Side-chain edits to a minibinder against a MarR-type protein

The target was an HTH marR-type domain-containing protein from Actinomycetes.

Target sequence: MTRGGTGSTRRVSSAQLAATLRTAITRLNRRLRRARPVSELTQSQLSALTSLELAGALSPKELADAERVQPPSVTRTVAALEGRGLVQRTPHPTDGRQVILAPTEQGRQIVVADRKARDAWLAQRLAELTGEERETLRRAAELLARIAQAE

Starting minibinder sequence: SNYSPELIKAFEEIRKEFKEILENAEGKSTKRIVYEIEDFVHNYIKEHGLKKYLKPLEKLDDKLQDEFLALQ

Predicted structure:
């Protein structure tokens, strides 16, 4: 006599959950990138400026690596940001053939304003949810942070 | 739905540029291609004064990004 199985066929597999999360994260991130007034900076320019603010300073090669682009693309982006007074360069402290890129004070202010606009948009969307849904998202954010830090 | 000639032209120009972006995608990261699409749509809206069509143009941007990502 065989015992009947009781497994749940409705459990989402890790592969199915990963695909669902990837799609949701991709779409949410796109909306966050869009959550600002139509501005003078392209997304490429804003991304580079944000990376510089986060790091404090980067060489052009380090910036290209952070942005996952090739050096000519970084050169154009940096030139545009310098022309707007948002990025400054100084000689590299140990290699005079290189420069160090950093945001100006005006550049930092733009990064702060962008972060505030993204947070405001997201907070407004979260206010449309139930308290239970918001708590679910809070717990999910903790899990996503752990996943993102895992080795 | 019933679109103005100005919006129809914008759709056509943006789809044309999307094709060119894809044709020139070799060697570029997924992130770079997504930004090229976003940046073109953003600049097109600004350069042609099309803020009144922001919603449909952002929806097209979404659709094109999804089409690109589906090819990956």
């Amino acid at each position: 006599m065989t015992r009947g199985g009781t497994g749940s066929t409705r459990r989402v597999s890790s592969a199915q959950l990963a695909a669902t999360l990837r799609t949701a994260i991709t779409r949410l991130n796109r909306r966050l990138r869009r959550a600002r007034p139509v501005s003078e900076l392209t997304q490429s320019q804003l991304s580079a400026l944000t990376s510089l603010e986060l790091a404090g300073a980067l060489s052009p090669k380090e910036l290209a690596d952070a942005e996952r682009v090739q050096p000519p693309s970084v050169t154009r982006t940096v030139a545009a940001l310098e022309g707007r007074g948002l990025v400054q360069r100084t000689p590299h402290p140990t290699d005079g053939r290189q420069v160090i890129l950093a945001p100006t004070e005006q550049g930092r202010q733009i990064v702060v304003a962008d972060r505030k606009a993204r947070d405001a948009w997201l907070a407004q969307r979260l206010a449309e949810l139930t308290g239970e849904e918001r708590e679910t998202l809070r717990r999910a954010a903790e899990l996503l942070a752990r996943i993102a830090q895992a080795e | 739905s019933n679109y103005s000639p100005e919006l129809i032209k914008a759709f056509e120009e943006i789809r044309k540029e999307f094709k060119e972006i894809l044709e020139n995608a070799e060697g570029k990261s997924t992130k770079r291609i997504v930004y090229e699409i976003e940046d073109f749509v953003h600049n097109y809206i600004k350069e042609h004064g099309l803020k009144k069509y922001l919603k449909p143009l952002e929806k097209l941007d979404d659709k094109l990004q999804d089409e690109f990502l589906a090819l990956q």

All structures and effects on binding described here were computed predictions, and none was measured.

Round 1 put aspartate in place of Glu13 and proline in place of Ser29, and predicted binding improved relative to the starting design. Binder position 13, in the first helix, made no lasting contact with the target in either form. In the loop before the second helix, Ser29 had hydrogen-bonded to the backbone of target Arg68, whereas proline rested against that residue. Binder Arg32 also ceased to lie near the like charge of target Arg76. A stiffer loop may have helped, although neither edit was tested alone. Both were carried forward in the template, the best design so far.

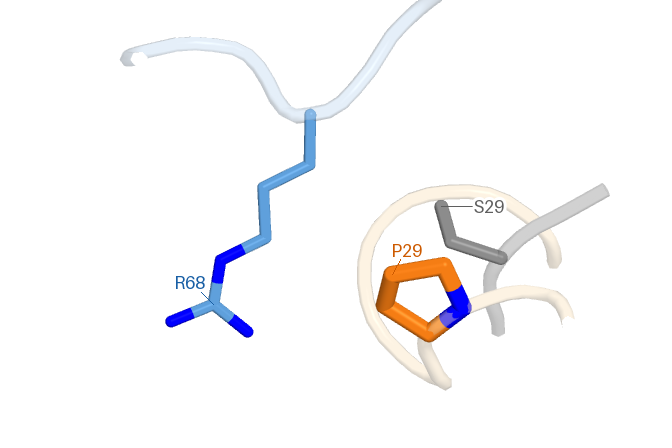
Proline in place of Ser29 beside target Arg68, with the old side chain gray, the new one orange and the target's residues blue. Only one of the repeated predictions is pictured each time, with dashes for its possible hydrogen bonds; the text goes by what most predictions agree on, which may be fewer bonds.

In round 2, the sequence containing glutamine in place of Asp39 and tryptophan in place of Glu58 was predicted to bind far more loosely than the template. It could not be placed reliably on the target. Asp39, in the second helix, had lain against target Thr42 and hydrogen-bonded to Ser44 and the backbone of Gln43 and Ser44, a role well suited to a short carboxylate. Glu58, in the third helix, had leaned on target Arg34. Either replacement could have been responsible, and neither was kept.

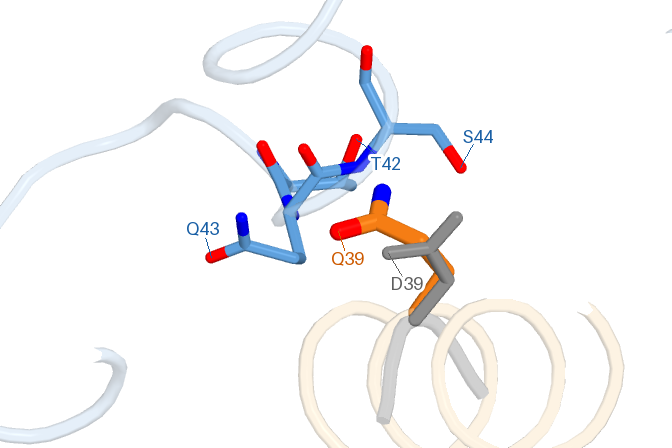
Glutamine in place of Asp39 near target Thr42, Gln43 and Ser44, with the variant laid onto the earlier design's pose.

The binder of round 3, bearing glutamine in place of Pro29 and valine in place of Tyr35, was predicted to underperform the template badly. Its position on the target was again uncertain. Pro29 had met target Arg68, and the ring of Tyr35, in the second helix, had covered target Gln43 and Ser47. Valine is probably too short to span that surface, though the loss of proline may also have contributed.

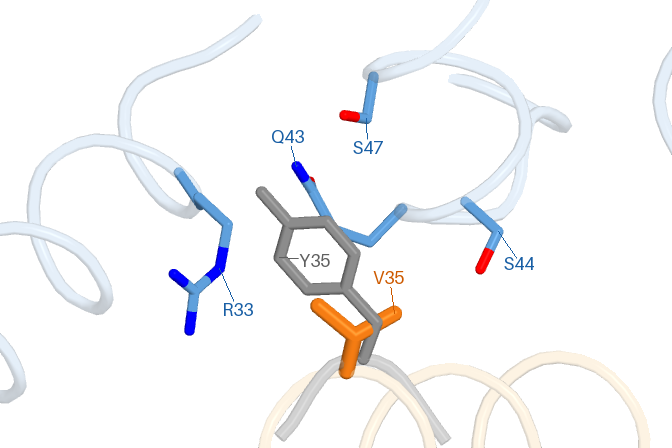
Valine in place of Tyr35, with target Arg33, Gln43, Ser44 and Ser47.

Round 4 placed asparagine at Leu69, and computed binding weakened sharply relative to the template. No dependable arrangement of the complex emerged. Leu69, late in the third helix, had only grazed target Thr26, so its contacts did not explain the size of the effect. Leucine may have supported the binder's own fold, which the polar, helix-disfavoring asparagine would do poorly.

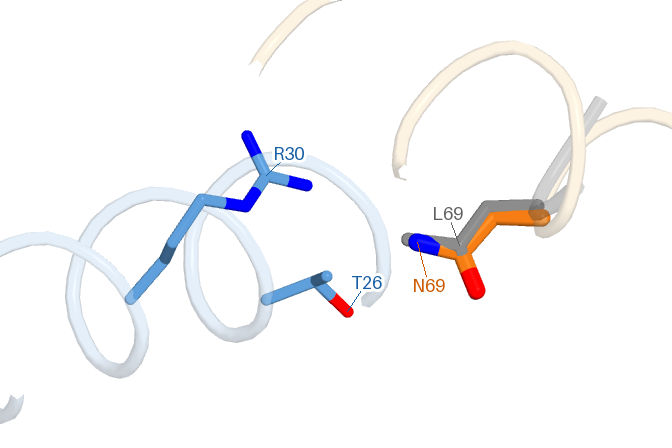
Asparagine in place of Leu69, with target Thr26 and Arg30.

In round 5, the sequence containing arginine in place of Lys31 was expected to bind more loosely than the template. Lys31, early in the second helix, had made only slight contact with target Ser47, Ala66 and Glu67. Arginine formed a hydrogen bond to Ser47 and a salt bridge with Glu67. These apparently favorable contacts did not account for the decline, and the edit was dropped.

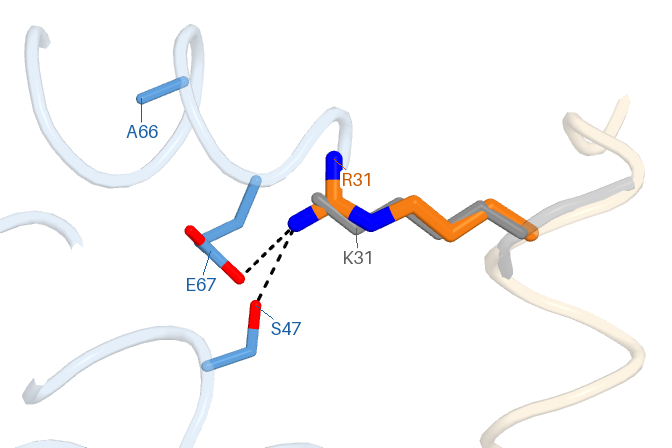
Arginine in place of Lys31, with target Ser47, Ala66 and Glu67.

The binder of round 6, bearing phenylalanine in place of Lys31, was predicted to outperform the template. Where lysine had brushed the surface, the ring settled against target Arg68. The neighboring binder residue, Arg32, gained a salt bridge with target Glu67 and hydrogen bonds to Ser44 and the Glu67 backbone. Aromatic rings pair well with arginine side chains, and removing the charge at position 31 may also have left Glu67 freer to engage Arg32. Phe31 entered the template.

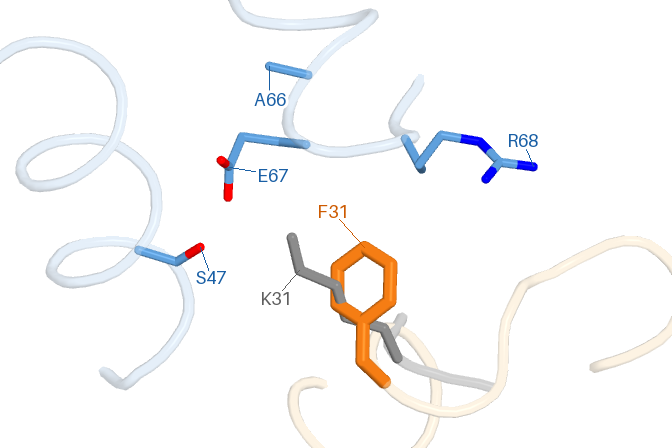
Phenylalanine in place of Lys31, with target Ser47, Ala66, Glu67 and Arg68.

Round 7 introduced aspartate in place of Gln65 and tyrosine in place of Asp66, and predicted binding weakened relative to the template. Both positions lay in the third helix. Asp65 still touched target Arg30 but lacked the hydrogen bond that glutamine had made to target Arg33. Tyr66 found no steady partner, whereas Asp66 had formed salt bridges with target Arg27 and Arg30. Moving the negative charge one position along evidently did not preserve those interactions, though the cost could not be divided between the edits.

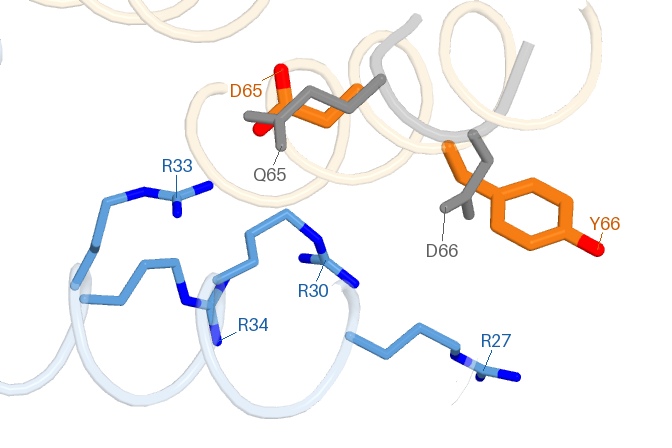
Aspartate in place of Gln65 and tyrosine in place of Asp66, with target Arg27, Arg30, Arg33 and Arg34.

In round 8, the sequence containing arginine in place of Phe31 and tryptophan in place of Glu58 was predicted to bind much more loosely. Arg31 formed a salt bridge and a backbone hydrogen bond with target Glu67, but brought its positive charge close to target Arg68. Binder Pro29 lost contact with Arg68, and binder Arg32 lost its hydrogen bonds, although binder Gln65 gained one to target Arg30. Trp58 lay against target Arg34, as glutamate had. The disruption around position 31 agreed with the earlier result for arginine, but a cost from Trp58 could not be excluded.

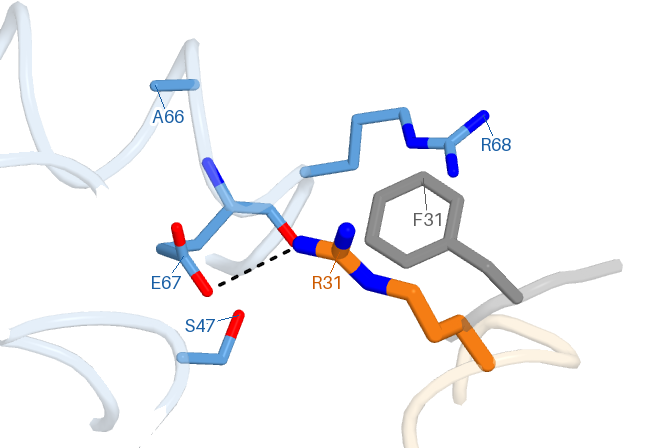
Arginine in place of Phe31, with target Ser47, Ala66, Glu67 and Arg68.

The binder of round 9, bearing aspartate in place of Glu38, was expected to underperform the template. From the second helix, Glu38 had formed a salt bridge with target Arg33. Aspartate, with the same charge but one methylene group fewer, lost that bridge and only skimmed target Arg34 and Gln43. Reach therefore seemed to matter as well as charge.

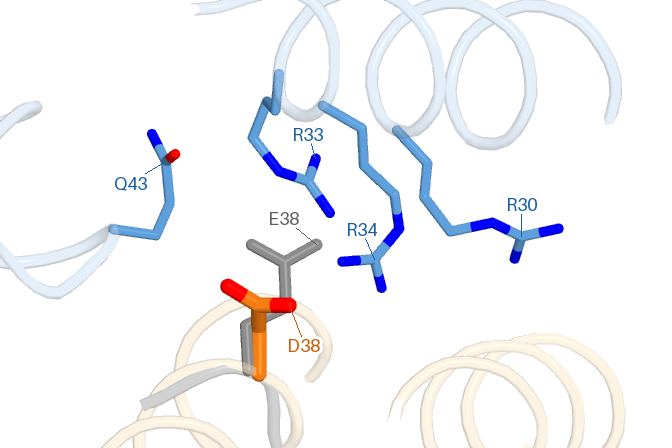
Aspartate in place of Glu38, with target Arg30, Arg33, Arg34 and Gln43.

Round 10 put glutamine in place of Arg32 and arginine in place of Gln72, and computed binding fell far below that of the template. Arg32 had linked target Ser44, Glu67 and Val69, while the shorter, neutral glutamine kept only a faint contact with Val69. At the binder's C terminus, Arg72 lost the marginal contact that glutamine had made with target Arg22. Binder Pro29, Tyr35 and His42 also lost packing contacts, while Gln65 gained a hydrogen bond to target Arg30. Removal of the Arg32 network was the likelier cause, though it was not isolated.

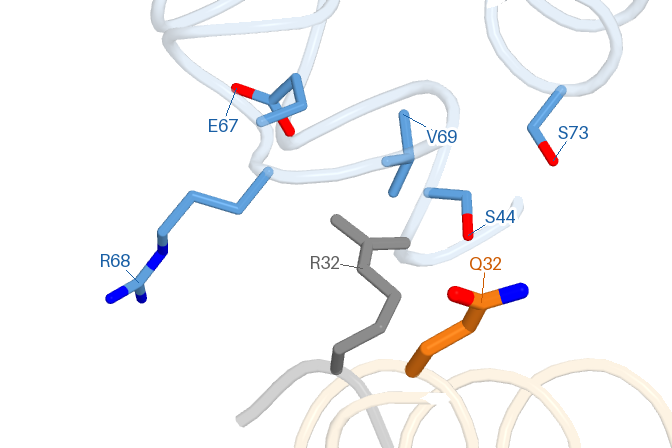
Glutamine in place of Arg32, with target Ser44, Glu67, Arg68, Val69 and Ser73.

In round 11, the sequence containing leucine in place of Asp62 and methionine in place of Leu69 was predicted to bind far more loosely. Asp62, in the third helix, had formed salt bridges with target Arg30 and Arg34. Leucine touched both arginines but could not balance their charge. Met69 lost the contact that leucine made with target Thr26 in this template. A new salt bridge from binder Glu58 to target Arg34 apparently did not make up for these combined losses.

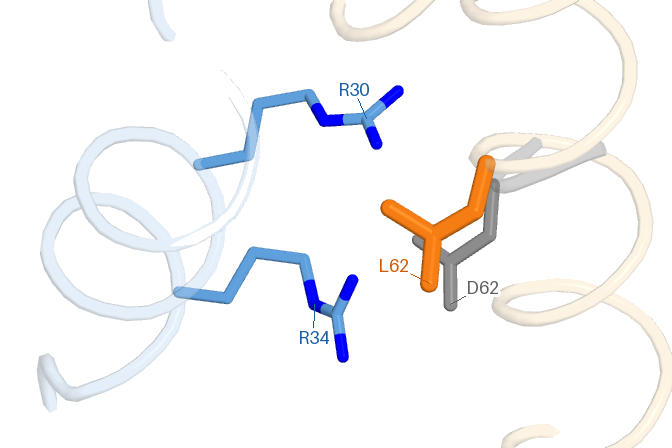
Leucine in place of Asp62, with target Arg30 and Arg34.

The binder of round 12, bearing leucine in place of Tyr35 and alanine in place of Glu38, was predicted to fall well short of the template. Leu35 retained tyrosine's contacts with target Arg33 and Gln43 but no longer reached Ser47. Ala38 sat against target Gln43 and gave up the salt bridge with Arg33. Since losing that bridge had accompanied a decline in round 9, alanine probably explained part of the result, and the smaller residue at position 35 may have added to it.

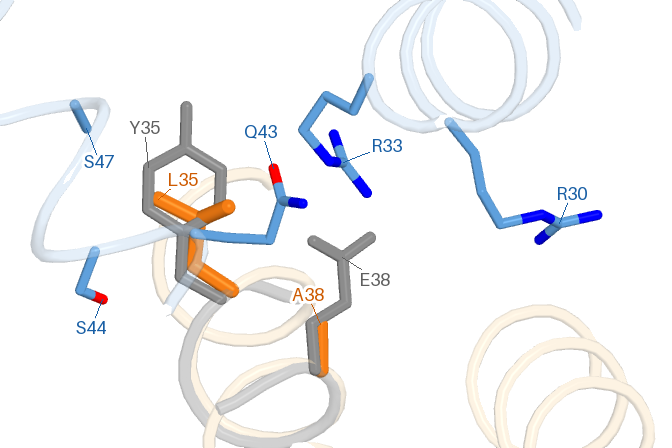
Leucine in place of Tyr35 and alanine in place of Glu38, with target Arg30, Arg33, Gln43, Ser44 and Ser47.

Round 13 put tryptophan in place of Gln72, and predicted binding weakened relative to the template. Both side chains made only glancing contact with target Arg22. The large ring gained nothing visible at the end of the binder chain, and the contacts left the decline unexplained.

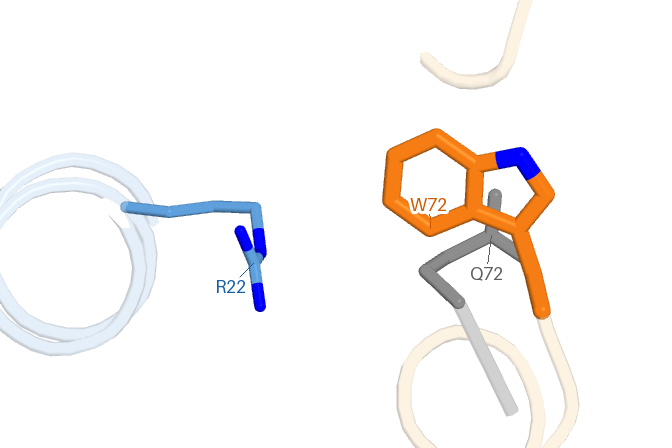
Tryptophan in place of Gln72, with target Arg22.

In round 14, the sequence containing tryptophan in place of Phe31 and threonine in place of Glu58 was predicted to bind more tightly than the template. Trp31 kept the contact with target Arg68 and extended it to Glu67, while Thr58 rested on target Arg34 as glutamate had. The broader ring offered a plausible explanation, although threonine could have shared in the gain. Both edits joined the template.

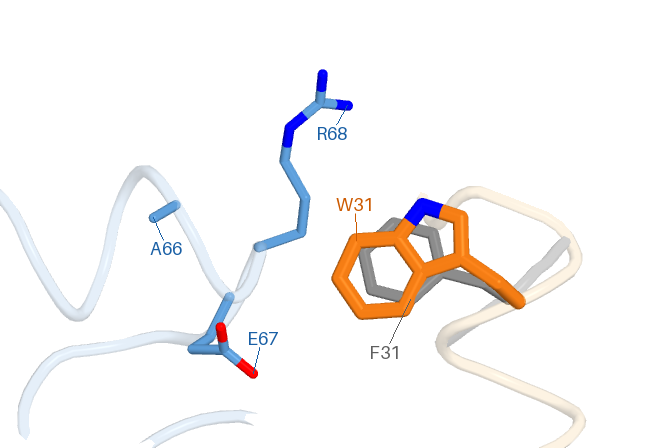
Tryptophan in place of Phe31, with target Ala66, Glu67 and Arg68.

The binder of round 15, bearing lysine in place of Trp31, was expected to underperform the template by a wide margin. Lysine left target Glu67 and Arg68 and only brushed Ser47 and Ala66. Binder Arg32 lost its salt bridge with Glu67, and binder Asp39 and Asp62 lost packing against target Ser44 and Arg30, respectively, although Gln65 gained a hydrogen bond to Arg30. This single edit showed a strong predicted preference for tryptophan over the original lysine, and suggested that the ring helped to seat other parts of the interface.

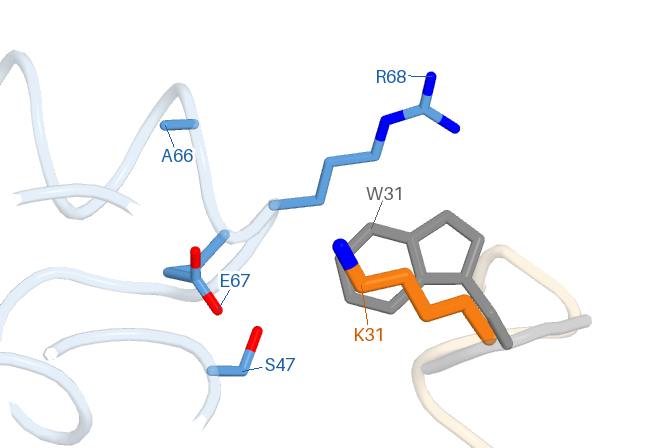
Lysine in place of Trp31, with target Ser47, Ala66, Glu67 and Arg68.

Round 16 put serine in place of Asp39, and computed binding weakened greatly relative to the template. The variant had no well-defined position on the target. Aspartate had nestled against target Thr42 and Ser44, hydrogen-bonding to Ser44 and the backbone of Gln43 and Ser44. These residues lie at the start of a target helix, where exposed backbone amides favor a negative charge. Neither serine nor the glutamine of round 2 offered one, which suggested that the carboxylate served as an anchor.

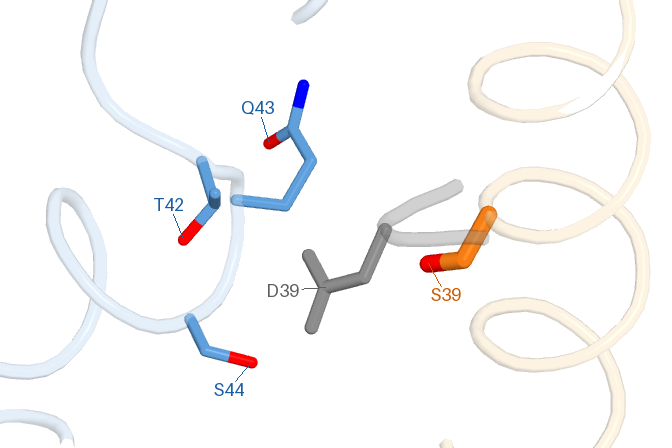
Serine in place of Asp39, with target Thr42, Gln43 and Ser44.

In round 17, the sequence containing isoleucine in place of Arg32 and phenylalanine in place of Asp66 was predicted to bind far more loosely. Its placement was too uncertain for new contacts to be read. Nonpolar side chains could reproduce neither the bonds from Arg32 to target Ser44 and Glu67 nor the salt bridges from Asp66 to target Arg27 and Arg30. Either loss, or both, may have been responsible.

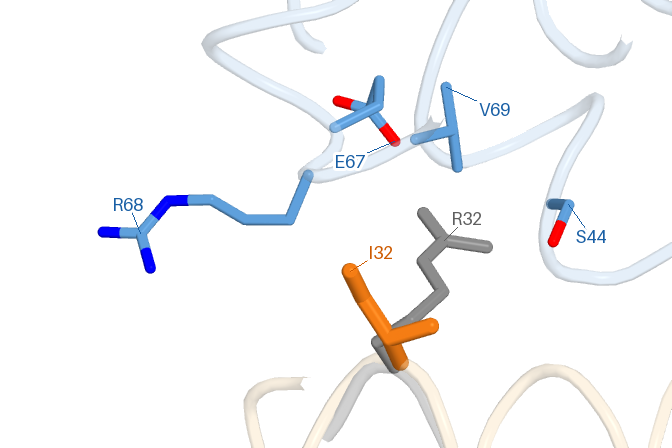
Isoleucine in place of Arg32 near target Ser44, Glu67, Arg68 and Val69, with the variant laid onto the earlier design's pose.

The binder of round 18, bearing serine in place of Pro29 and tyrosine in place of His42, was predicted to perform much worse than the template. Ser29 kept only a slight contact with target Arg68. His42, in the second helix, had fitted against target Glu40 and Thr42 and hydrogen-bonded to the Glu40 backbone. The longer tyrosine left that loop and bonded to target Arg34 instead. Binder Asp39 gained contact with target Gln43, but binder Trp31 came away from target Glu67 and Arg68, and Arg32 lost its backbone hydrogen bond. The binder appeared to have shifted, though neither edit could be singled out.

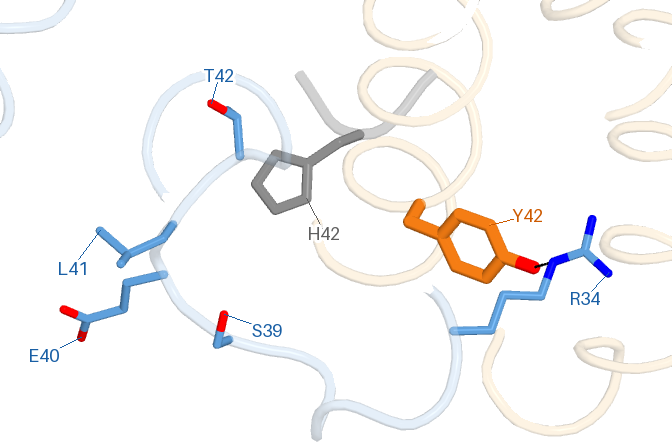
Tyrosine in place of His42, with target Arg34, Ser39, Glu40, Leu41 and Thr42.

The best design overall was that of round 14, which carried Asp13, Pro29, Trp31 and Thr58. It was predicted to bind far better than the starting design, and its interface was modelled with confidence.

Final minibinder sequence: SNYSPELIKAFEDIRKEFKEILENAEGKPTWRIVYEIEDFVHNYIKEHGLKKYLKPLTKLDDKLQDEFLALQ

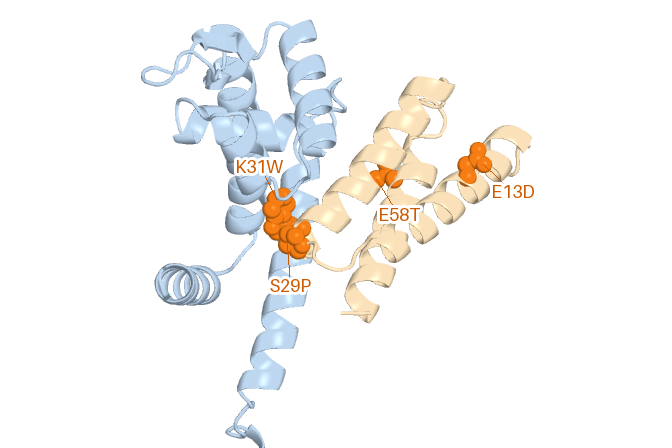
The final complex, with the target pale blue, the binder pale orange and the side chains that differ from the start shown as orange spheres.

The predictions favored an interface carried by the binder's second and third helices. On the second, the clearest preferences were for an aromatic ring at position 31 against target Arg68, aspartate at 39 against the start of the target helix at Gln43 and Ser44, and glutamate at 38, long enough to reach target Arg33. Paired edits gave less direct support for proline at 29 beside target Arg68, arginine at 32 engaging target Ser44 and Glu67, tyrosine at 35 extending to target Ser47, and histidine at 42 against the target loop at Glu40.

On the third helix, the predictions favored keeping Leu69 near target Thr26 and, again from paired edits, acidic residues at 62 and 66 facing target Arg27, Arg30 and Arg34, with Gln65 bonding to target Arg33. Binder Asp61 also formed a salt bridge with Arg34 but was never varied. The changes to avoid, as modelled, were positive charge at position 31, a shorter side chain at 38, loss of the carboxylate at 39, asparagine at 69, tryptophan at 72 and, probably, nonpolar replacements for the charged residues at 32, 62 and 66.